Reshaping a helical minibinder against a Salinibacter DUF6884 protein

A methionine on one of the target's helices was the most distinctive residue of this site, a flexible, nonpolar side chain flanked in sequence by a glutamine and a glycine. The target was a DUF6884 domain-containing protein from Salinibacter sp. 10B, and the binder was a 69-residue miniprotein that met it with two helices. Every structure and outcome described here reflects a computed view of the interface, and none was measured in a laboratory.

Target sequence: MTKRVALVSCVKSKQLRSARAADLYTSPLFLGFRAYAEAVADEWFILSAKHGLLAPGDVVAPYETTLNKAGVAERRRWAERVQEQLLEVLTPGSDVVILAGQRYREHLVPFLRELGHSVAIPLEGLQMGQQLQWLNAWREGSILHN

Starting binder sequence: MTMDEEFEENQKEYEKFEKQYNKRMDEYDKMSPEEKNPKEYKKLQEEYDKNYDKFADFFEYYYYWKQSQ

Modelled complex:
Amino acid sequence: MTKRVALVSCVKSKQLRSARAADLYTSPLFLGFRAYAEAVADEWFILSAKHGLLAPGDVVAPYETTLNKAGVAERRRWAERVQEQLLEVLTPGSDVVILAGQRYREHLVPFLRELGHSVAIPLEGLQMGQQLQWLNAWREGSILHN
Amino acid sequence: MTMDEEFEENQKEYEKFEKQYNKRMDEYDKMSPEEKNPKEYKKLQEEYDKNYDKFADFFEYYYYWKQSQ
């Protein structure tokens, strides 16, 4: 049986105190990503700019780090860390769904495909506002539940 | 201007903002260690945060407005 895994990017807006990683991020974008991931995947993880790969139950403190402002070298180092973490958690031949912007996925997608995973990027090519529209439509049952 | 027209305008401006930021950061990343100025790096990041917050505020507002329609 093929395992489905969702990777969800962190967002800027966070709780003021430590929380489970799944509960730390407060923006509607993250809430939509979480809802989608929990609906379509067997497992999901958070791509944290500070921590790399987080399980939803990991307790973490709020932080300000973001990959969206990072330069090339910083993004490469981050991606290498995440690649090592992914090797520890992914079953061979998994179906991976990525809900993350280009800066988070740019070095993960080729890596995952080379290892033999399938990779889907449902919101590929969409900007922030369009991503929110897509998630809104999905929640209303128009995209995936027909 | 309608909210849907304002959304389209903000989409265009967000794309322009992101492209300009990426270009400036790429130029900074190509500098040698001696050429890199931490003050300029911090300024680029502050400009990113200011613009990101403006666009995020609008898109989140539009998102909730759309749900109420």
């Amino acid at each position: 049986m093929t395992k489905r895994v969702a990777l969800v990017s962190c967002v800027k807006s966070k709780q003021l105190r430590s929380a489970r990683a799944a509960d730390l991020y407060t923006s509607p974008l993250f809430l939509g990503f979480r809802a989608y991931a929990e609906a379509v995947a067997d497992e999901w993880f958070i791509l944290s700019a500070k921590h790399g790969l987080l399980a939803p139950g990991d307790v973490v403190a709020p932080y300000e780090t973001t990959l969206n402002k990072a330069g090339v070298a910083e993004r490469r180092r981050w991606a290498e860390r995440v690649q090592e973490q992914l090797l520890e958690v992914l079953t061979p031949g998994s179906d991976v769904v990525i809900l993350a912007g280009q800066r988070y996925r740019e070095h993960l997608v080729p890596f995952l495909r080379e290892l033999g995973h399938s990779v889907a990027i449902p919101l590929e090519g969409l900007q922030m506002g369009q991503q929110l529209q897509w998630l809104n439509a999905w929640r209303e049952g128009s995209i995936l539940h027909n | 201007m309608t909210m849907d027209e304002e959304f389209e305008e903000n989409q265009k401006e967000y794309e322009k903002f992101e492209k300009q930021y990426n270009k400036r950061m790429d130029e900074y990343d190509k500098m040698s260690p001696e050429e890199k100025n931490p003050k300029e790096y911090k300024k680029l990041q502050e400009e990113y945060d200011k613009n990101y917050d403006k666009f995020a505020d609008f898109f989140e507002y539009y998102y909730y407005w759309k749900q109420s329609q």

That methionine was target M128, and at the start it lay against binder Y14, Y52, A56 and F59. Binder F7 and Q11 covered the adjoining target helix around Q130, while binder Y63 and Y64 rested on target P28. Binder D49 and D53 formed salt bridges with target K69 and K12, respectively. Each mutant carried one replacement in the binder and was compared with the incumbent, the best design up to that point.

The first mutant, D29->E, left predicted affinity about where it was. In the binder's first helix, D29 touched target G71 and hydrogen-bonded to the backbone of target V72. Glutamate kept both interactions and also leaned against V72. Either acid could apparently reach this backbone, and the starting design remained the incumbent.

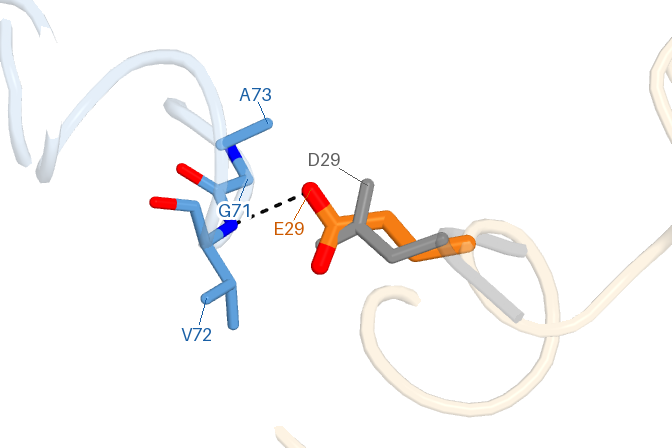
Binder D29->E near target G71, V72 and A73, with the old side chain in gray, the new one in orange and target residues in blue. Here and below, any dashes link polar atoms that lie close in one sampled model; some don't hold up in repeat predictions, and the text doesn't count them.

E15->Q was expected neither to help nor to hurt. The glutamate, also in the first helix, only grazed target Q127, whereas the neutral glutamine settled against it. Closer contact between these polar side chains seemed to be worth little, and E15 stayed.

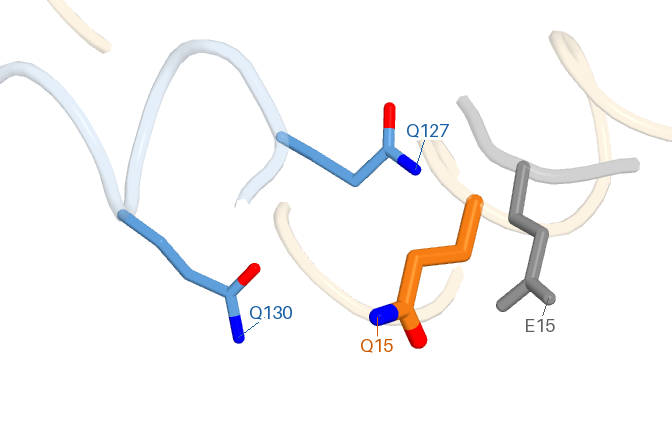
Binder E15->Q beside target Q127 and Q130.

Q11->F was predicted to impair binding. The first-helix glutamine had rested on target Q130, and the phenylalanine reached target Q127 as well. Elsewhere, binder Y41 and Q45 gained hydrogen bonds to the target backbone at G71 and K69, while binder Y52 lost touch with target K12. Such distant changes suggested that the rigid ring had shifted the binder's seating, although the contacts gave no clear cause for the decline. The mutant was discarded.

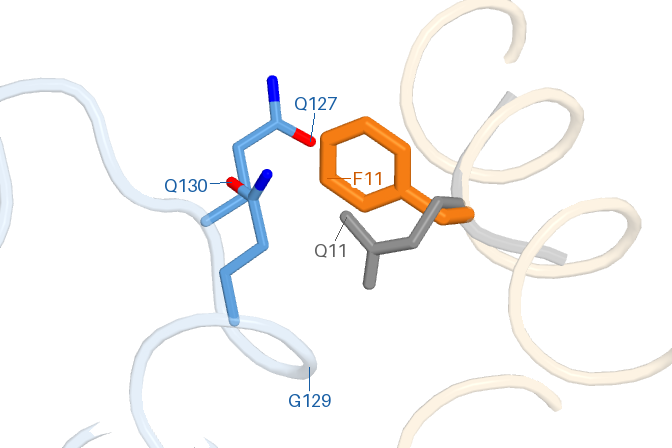
Binder Q11->F with target Q127, G129 and Q130.

With Y52->I, predicted affinity rose. In the second helix, the tyrosine had lain against target K12 and M128, yet the isoleucine merely brushed M128. Binder E18 gained a hydrogen bond to target Q127, and binder Y41 gained one to the backbone of target K69. Binder Y21 left K69 and bonded to the backbone of target N68 instead. One reading was that the bulky ring had kept the binder from settling, so that less contact here allowed a better fit overall. This mutant became the incumbent.

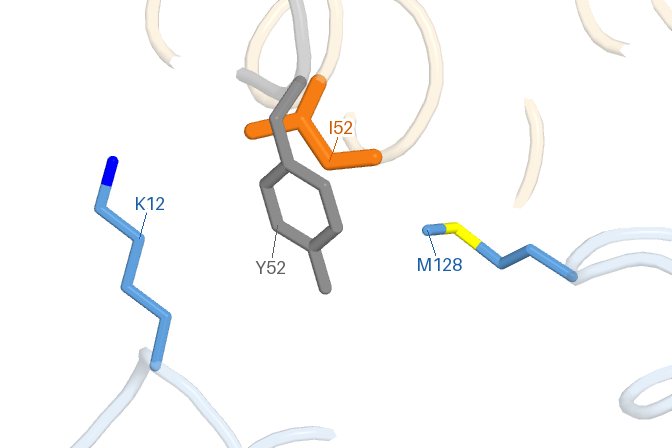
Binder Y52->I next to target K12 and M128.

Q11->E made no appreciable difference to predicted binding. In the new incumbent, binder Q11 touched target Q127 and Q130 and hydrogen-bonded to the latter. Glutamate preserved the interactions with Q130 but lost Q127, and the bond from binder E18 to Q127 also disappeared. A charged side chain of the same shape was evidently tolerated, but it was not adopted.

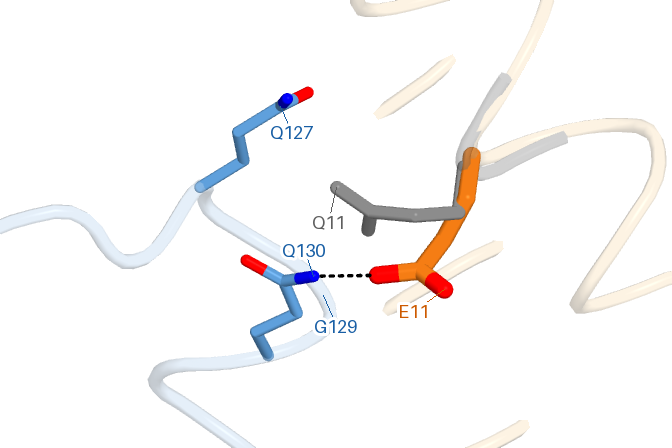
Binder Q11->E among target Q127, G129 and Q130.

The replacement Y64->W was expected to hurt. Near the end of the second helix, both tyrosine and tryptophan lay on target P28, as aromatic rings often do on proline. The neighboring binder Y63, however, lost its hydrogen bond to target R139. The larger ring may have fitted this corner less well, and the tyrosine was retained.

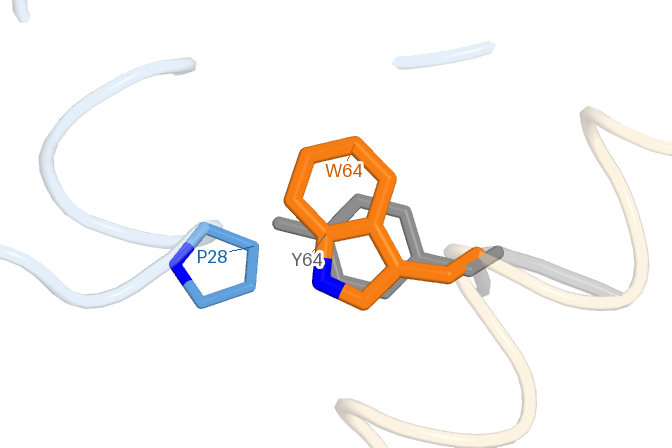
Binder Y64->W against target P28.

Predicted affinity held steady with Y41->L. The second-helix tyrosine had hydrogen-bonded to the backbone of target K69, while leucine, shorter and without a hydroxyl, made no lasting contact. The bond between binder Y63 and target R139 vanished here too, so its loss alone probably did not explain the tryptophan result at position 64. The incumbent stood.

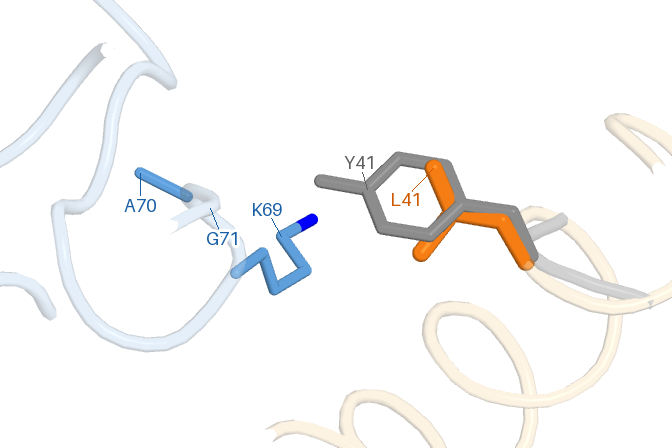
Binder Y41->L by the target loop residues K69, A70 and G71.

F7->L lowered predicted affinity. Early in the first helix, the phenylalanine had spanned target G129 and Q133, but leucine reached only Q133. Binder Q11 traded its packing against target Q130 for a hydrogen bond to Q133, and bonds from binder E18 to target Q127 and from binder Q67 to target N136 were lost. Glycine leaves a flat patch on a helix, which a broad ring probably covered better than a branched chain could. F7 was kept.

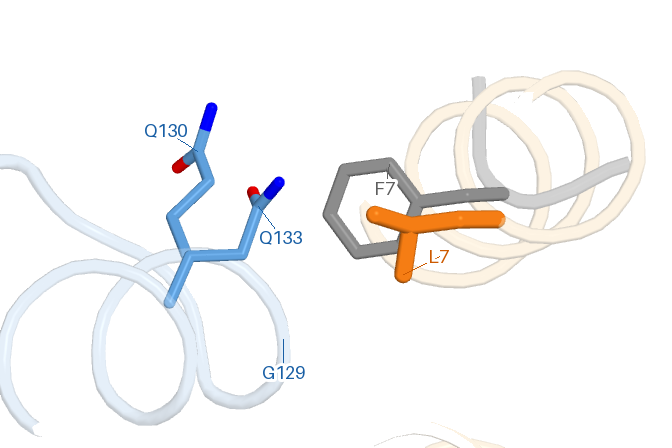
Binder F7->L facing target G129, Q130 and Q133.

Q45->L was predicted to improve binding. The second-helix glutamine had both touched target K69 and hydrogen-bonded to its backbone, and leucine kept only the packing. Binder D49 eased away from K69 without losing its salt bridge, and binder Q11 gained a hydrogen bond to target Q127. Lysine has a long hydrocarbon stem beneath its charged tip, and a nonpolar partner for that stem may have been worth more than a bond that competed with water. L45 joined I52 in the incumbent.

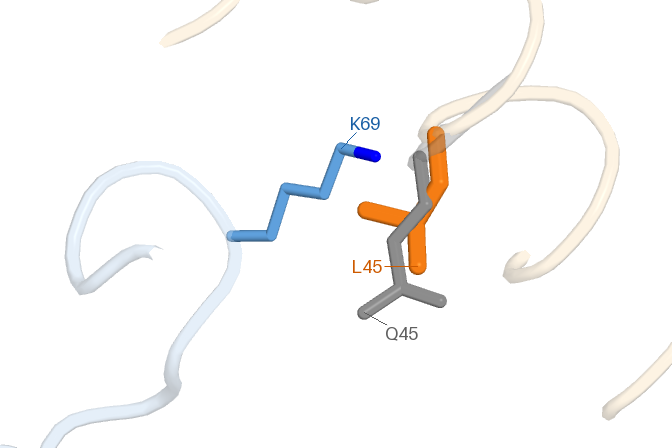
Binder Q45->L alongside target K69.

For M25->N, predicted affinity fell. The first-helix methionine had made only glancing contact with target K69 and A70. Asparagine formed a hydrogen bond to target R103, and binder D49 moved back against K69, so the contacts did not account for the result. Asparagine favors helices less than methionine does, and the binder may have lost some internal support. M25 remained.

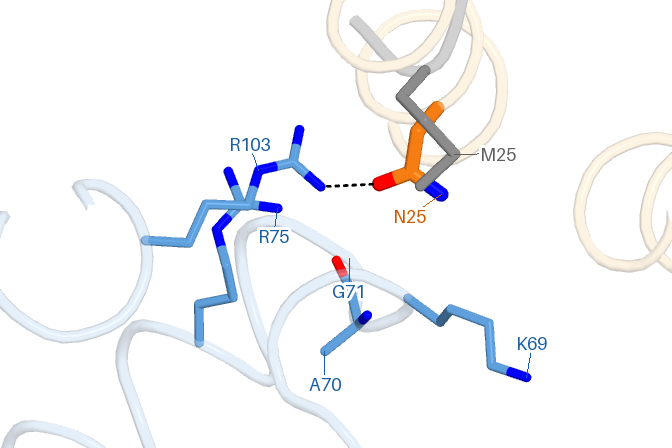
Binder M25->N near target K69, A70, G71, R75 and R103.

Y41->K was expected to leave binding much as it was. Lysine gave up the tyrosine's hydrogen bond to the backbone of target K69 and only skimmed that residue. Since leucine had been tolerated too, the bond appeared dispensable. The incumbent kept Y41.

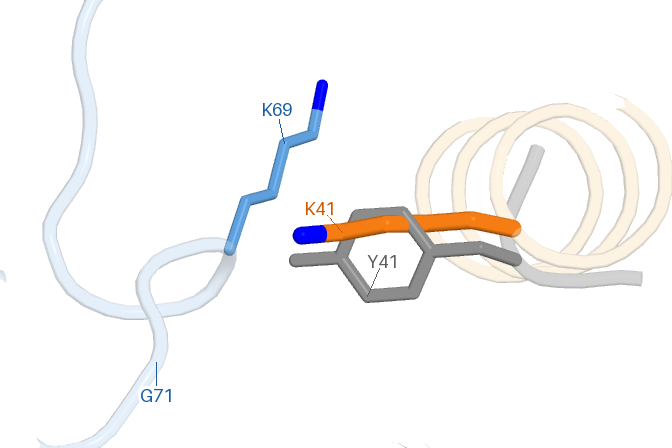
Binder Y41->K with target K69 and G71.

D29->A produced no real change in predicted affinity. Alanine abandoned the aspartate's contacts with target G71 and V72, including the bond to the V72 backbone. Binder Y41 lost its bond to target K69, while binder D49 drew closer to that lysine. With both a longer and a shorter side chain accepted, position 29 seemed to contribute little, and the aspartate stayed.

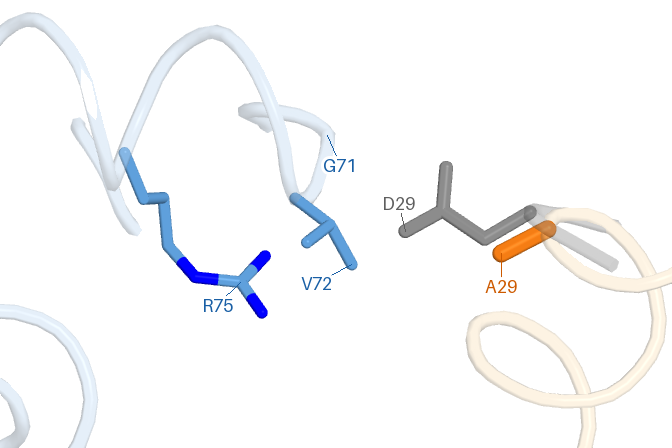
Binder D29->A near target G71, V72 and R75.

The replacement Q11->L was expected to help. The glutamine had been hydrogen-bonded to target Q127 and in contact with target Q130. Leucine fitted against both and against G129 between them, and its own backbone bonded to Q127, though binder E18 lost its bond to that residue. A medium-sized aliphatic group apparently filled this spot better than glutamine or glutamate, without the rigid bulk of the phenylalanine tried in an earlier background. L11 was carried forward with L45 and I52.

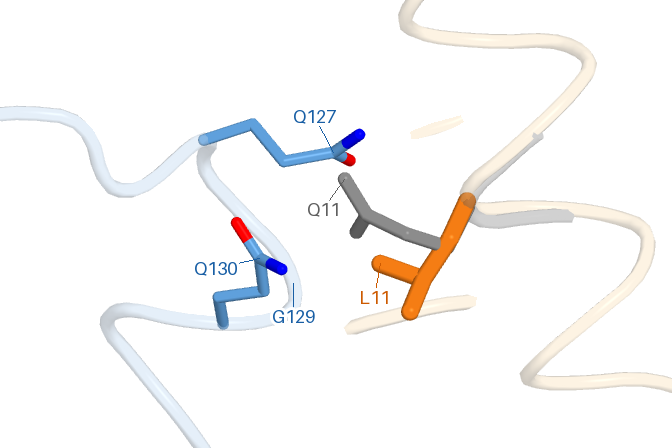
Binder Q11->L at target Q127, G129 and Q130.

L11->A was predicted to weaken binding. Alanine lost the leucine's contacts with target G129 and Q130 and the backbone bond to Q127, which it now scarcely reached. New contacts from binder F7 to target Q130 and from binder M25 to target K69 did not compensate. Nonpolar character alone was evidently insufficient without the volume to fill the space, and leucine was kept.

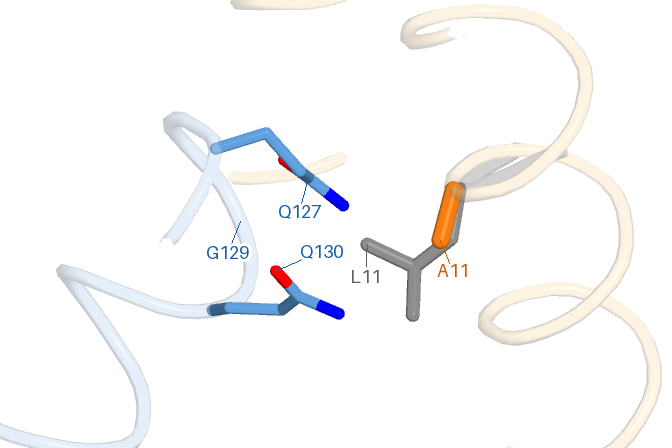
Binder L11->A opposite target Q127, G129 and Q130.

With L45->M, predicted affinity was essentially unchanged. Methionine lay along target K69 as leucine had, and nothing else shifted. This agreed with the idea that the lysine stem suited a nonpolar neighbor, whether branched or straight. The incumbent retained L45.

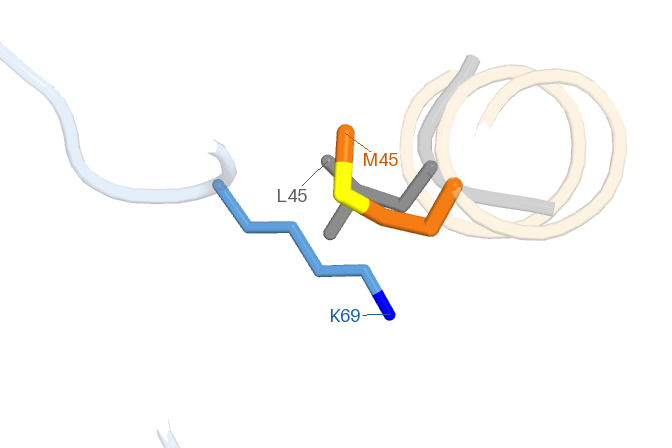
Binder L45->M beside target K69.

A56->L was expected to hurt binding. In the middle of the second helix, alanine and leucine both touched target M128, and the larger residue found no new partner. The contacts offered no direct explanation, but a methyl group may already have filled the room beside the methionine. A56 stayed.

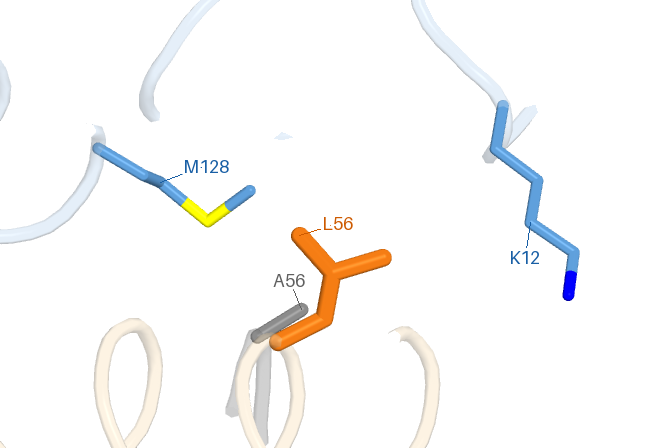
Binder A56->L with target K12 and M128.

Y64->V brought a fall in predicted affinity. The tyrosine had covered target P28, whereas the short valine made no sustained contact with the target. Taken with the tryptophan result, this suggested that the position needed enough reach to cover the proline without excess bulk. The mutant was set aside.

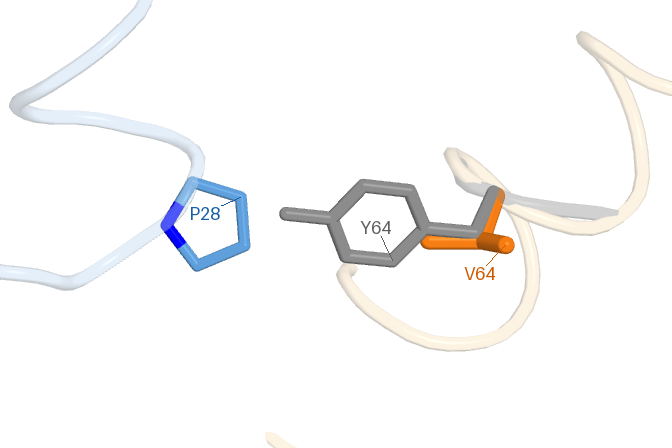
Binder Y64->V near target P28.

The best design overall was therefore Q11->L + Q45->L + Y52->I. It was predicted to bind far better than the starting design, and its interface was modelled with confidence.

Final binder sequence: MTMDEEFEENLKEYEKFEKQYNKRMDEYDKMSPEEKNPKEYKKLLEEYDKNIDKFADFFEYYYYWKQSQ

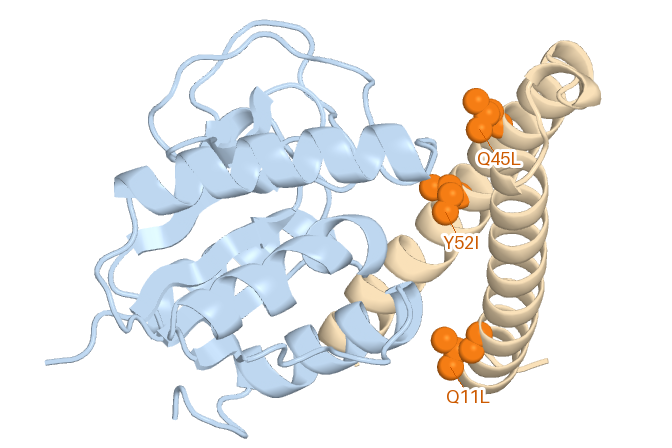
The whole final complex, with the target in pale blue, the binder in pale orange and the side chains that differ from the start as orange spheres.

The predictions favored closely fitted, largely nonpolar cover for the target stretch from Q127 to Q133. This meant a phenylalanine ring at binder position 7, leucine at 11, a small alanine at 56 and isoleucine in preference to tyrosine at 52. Target K69 was best served by leucine or methionine at binder position 45, and target P28 by tyrosine at 64. Binder Y14 and F59 on target M128, binder Y63 on target P28, L132 and N136, and the salt bridges from binder D49 and D53 persisted but were never tested by replacement. Binder positions 15, 29 and 41 tolerated the changes tried.

The predictions argued against oversized side chains at binder positions 11, 56 and 64, undersized ones at 7, 11 and 64, and asparagine in place of binder M25. On this target, they favored a side chain of the right size and shape over one that simply added a hydrogen bond.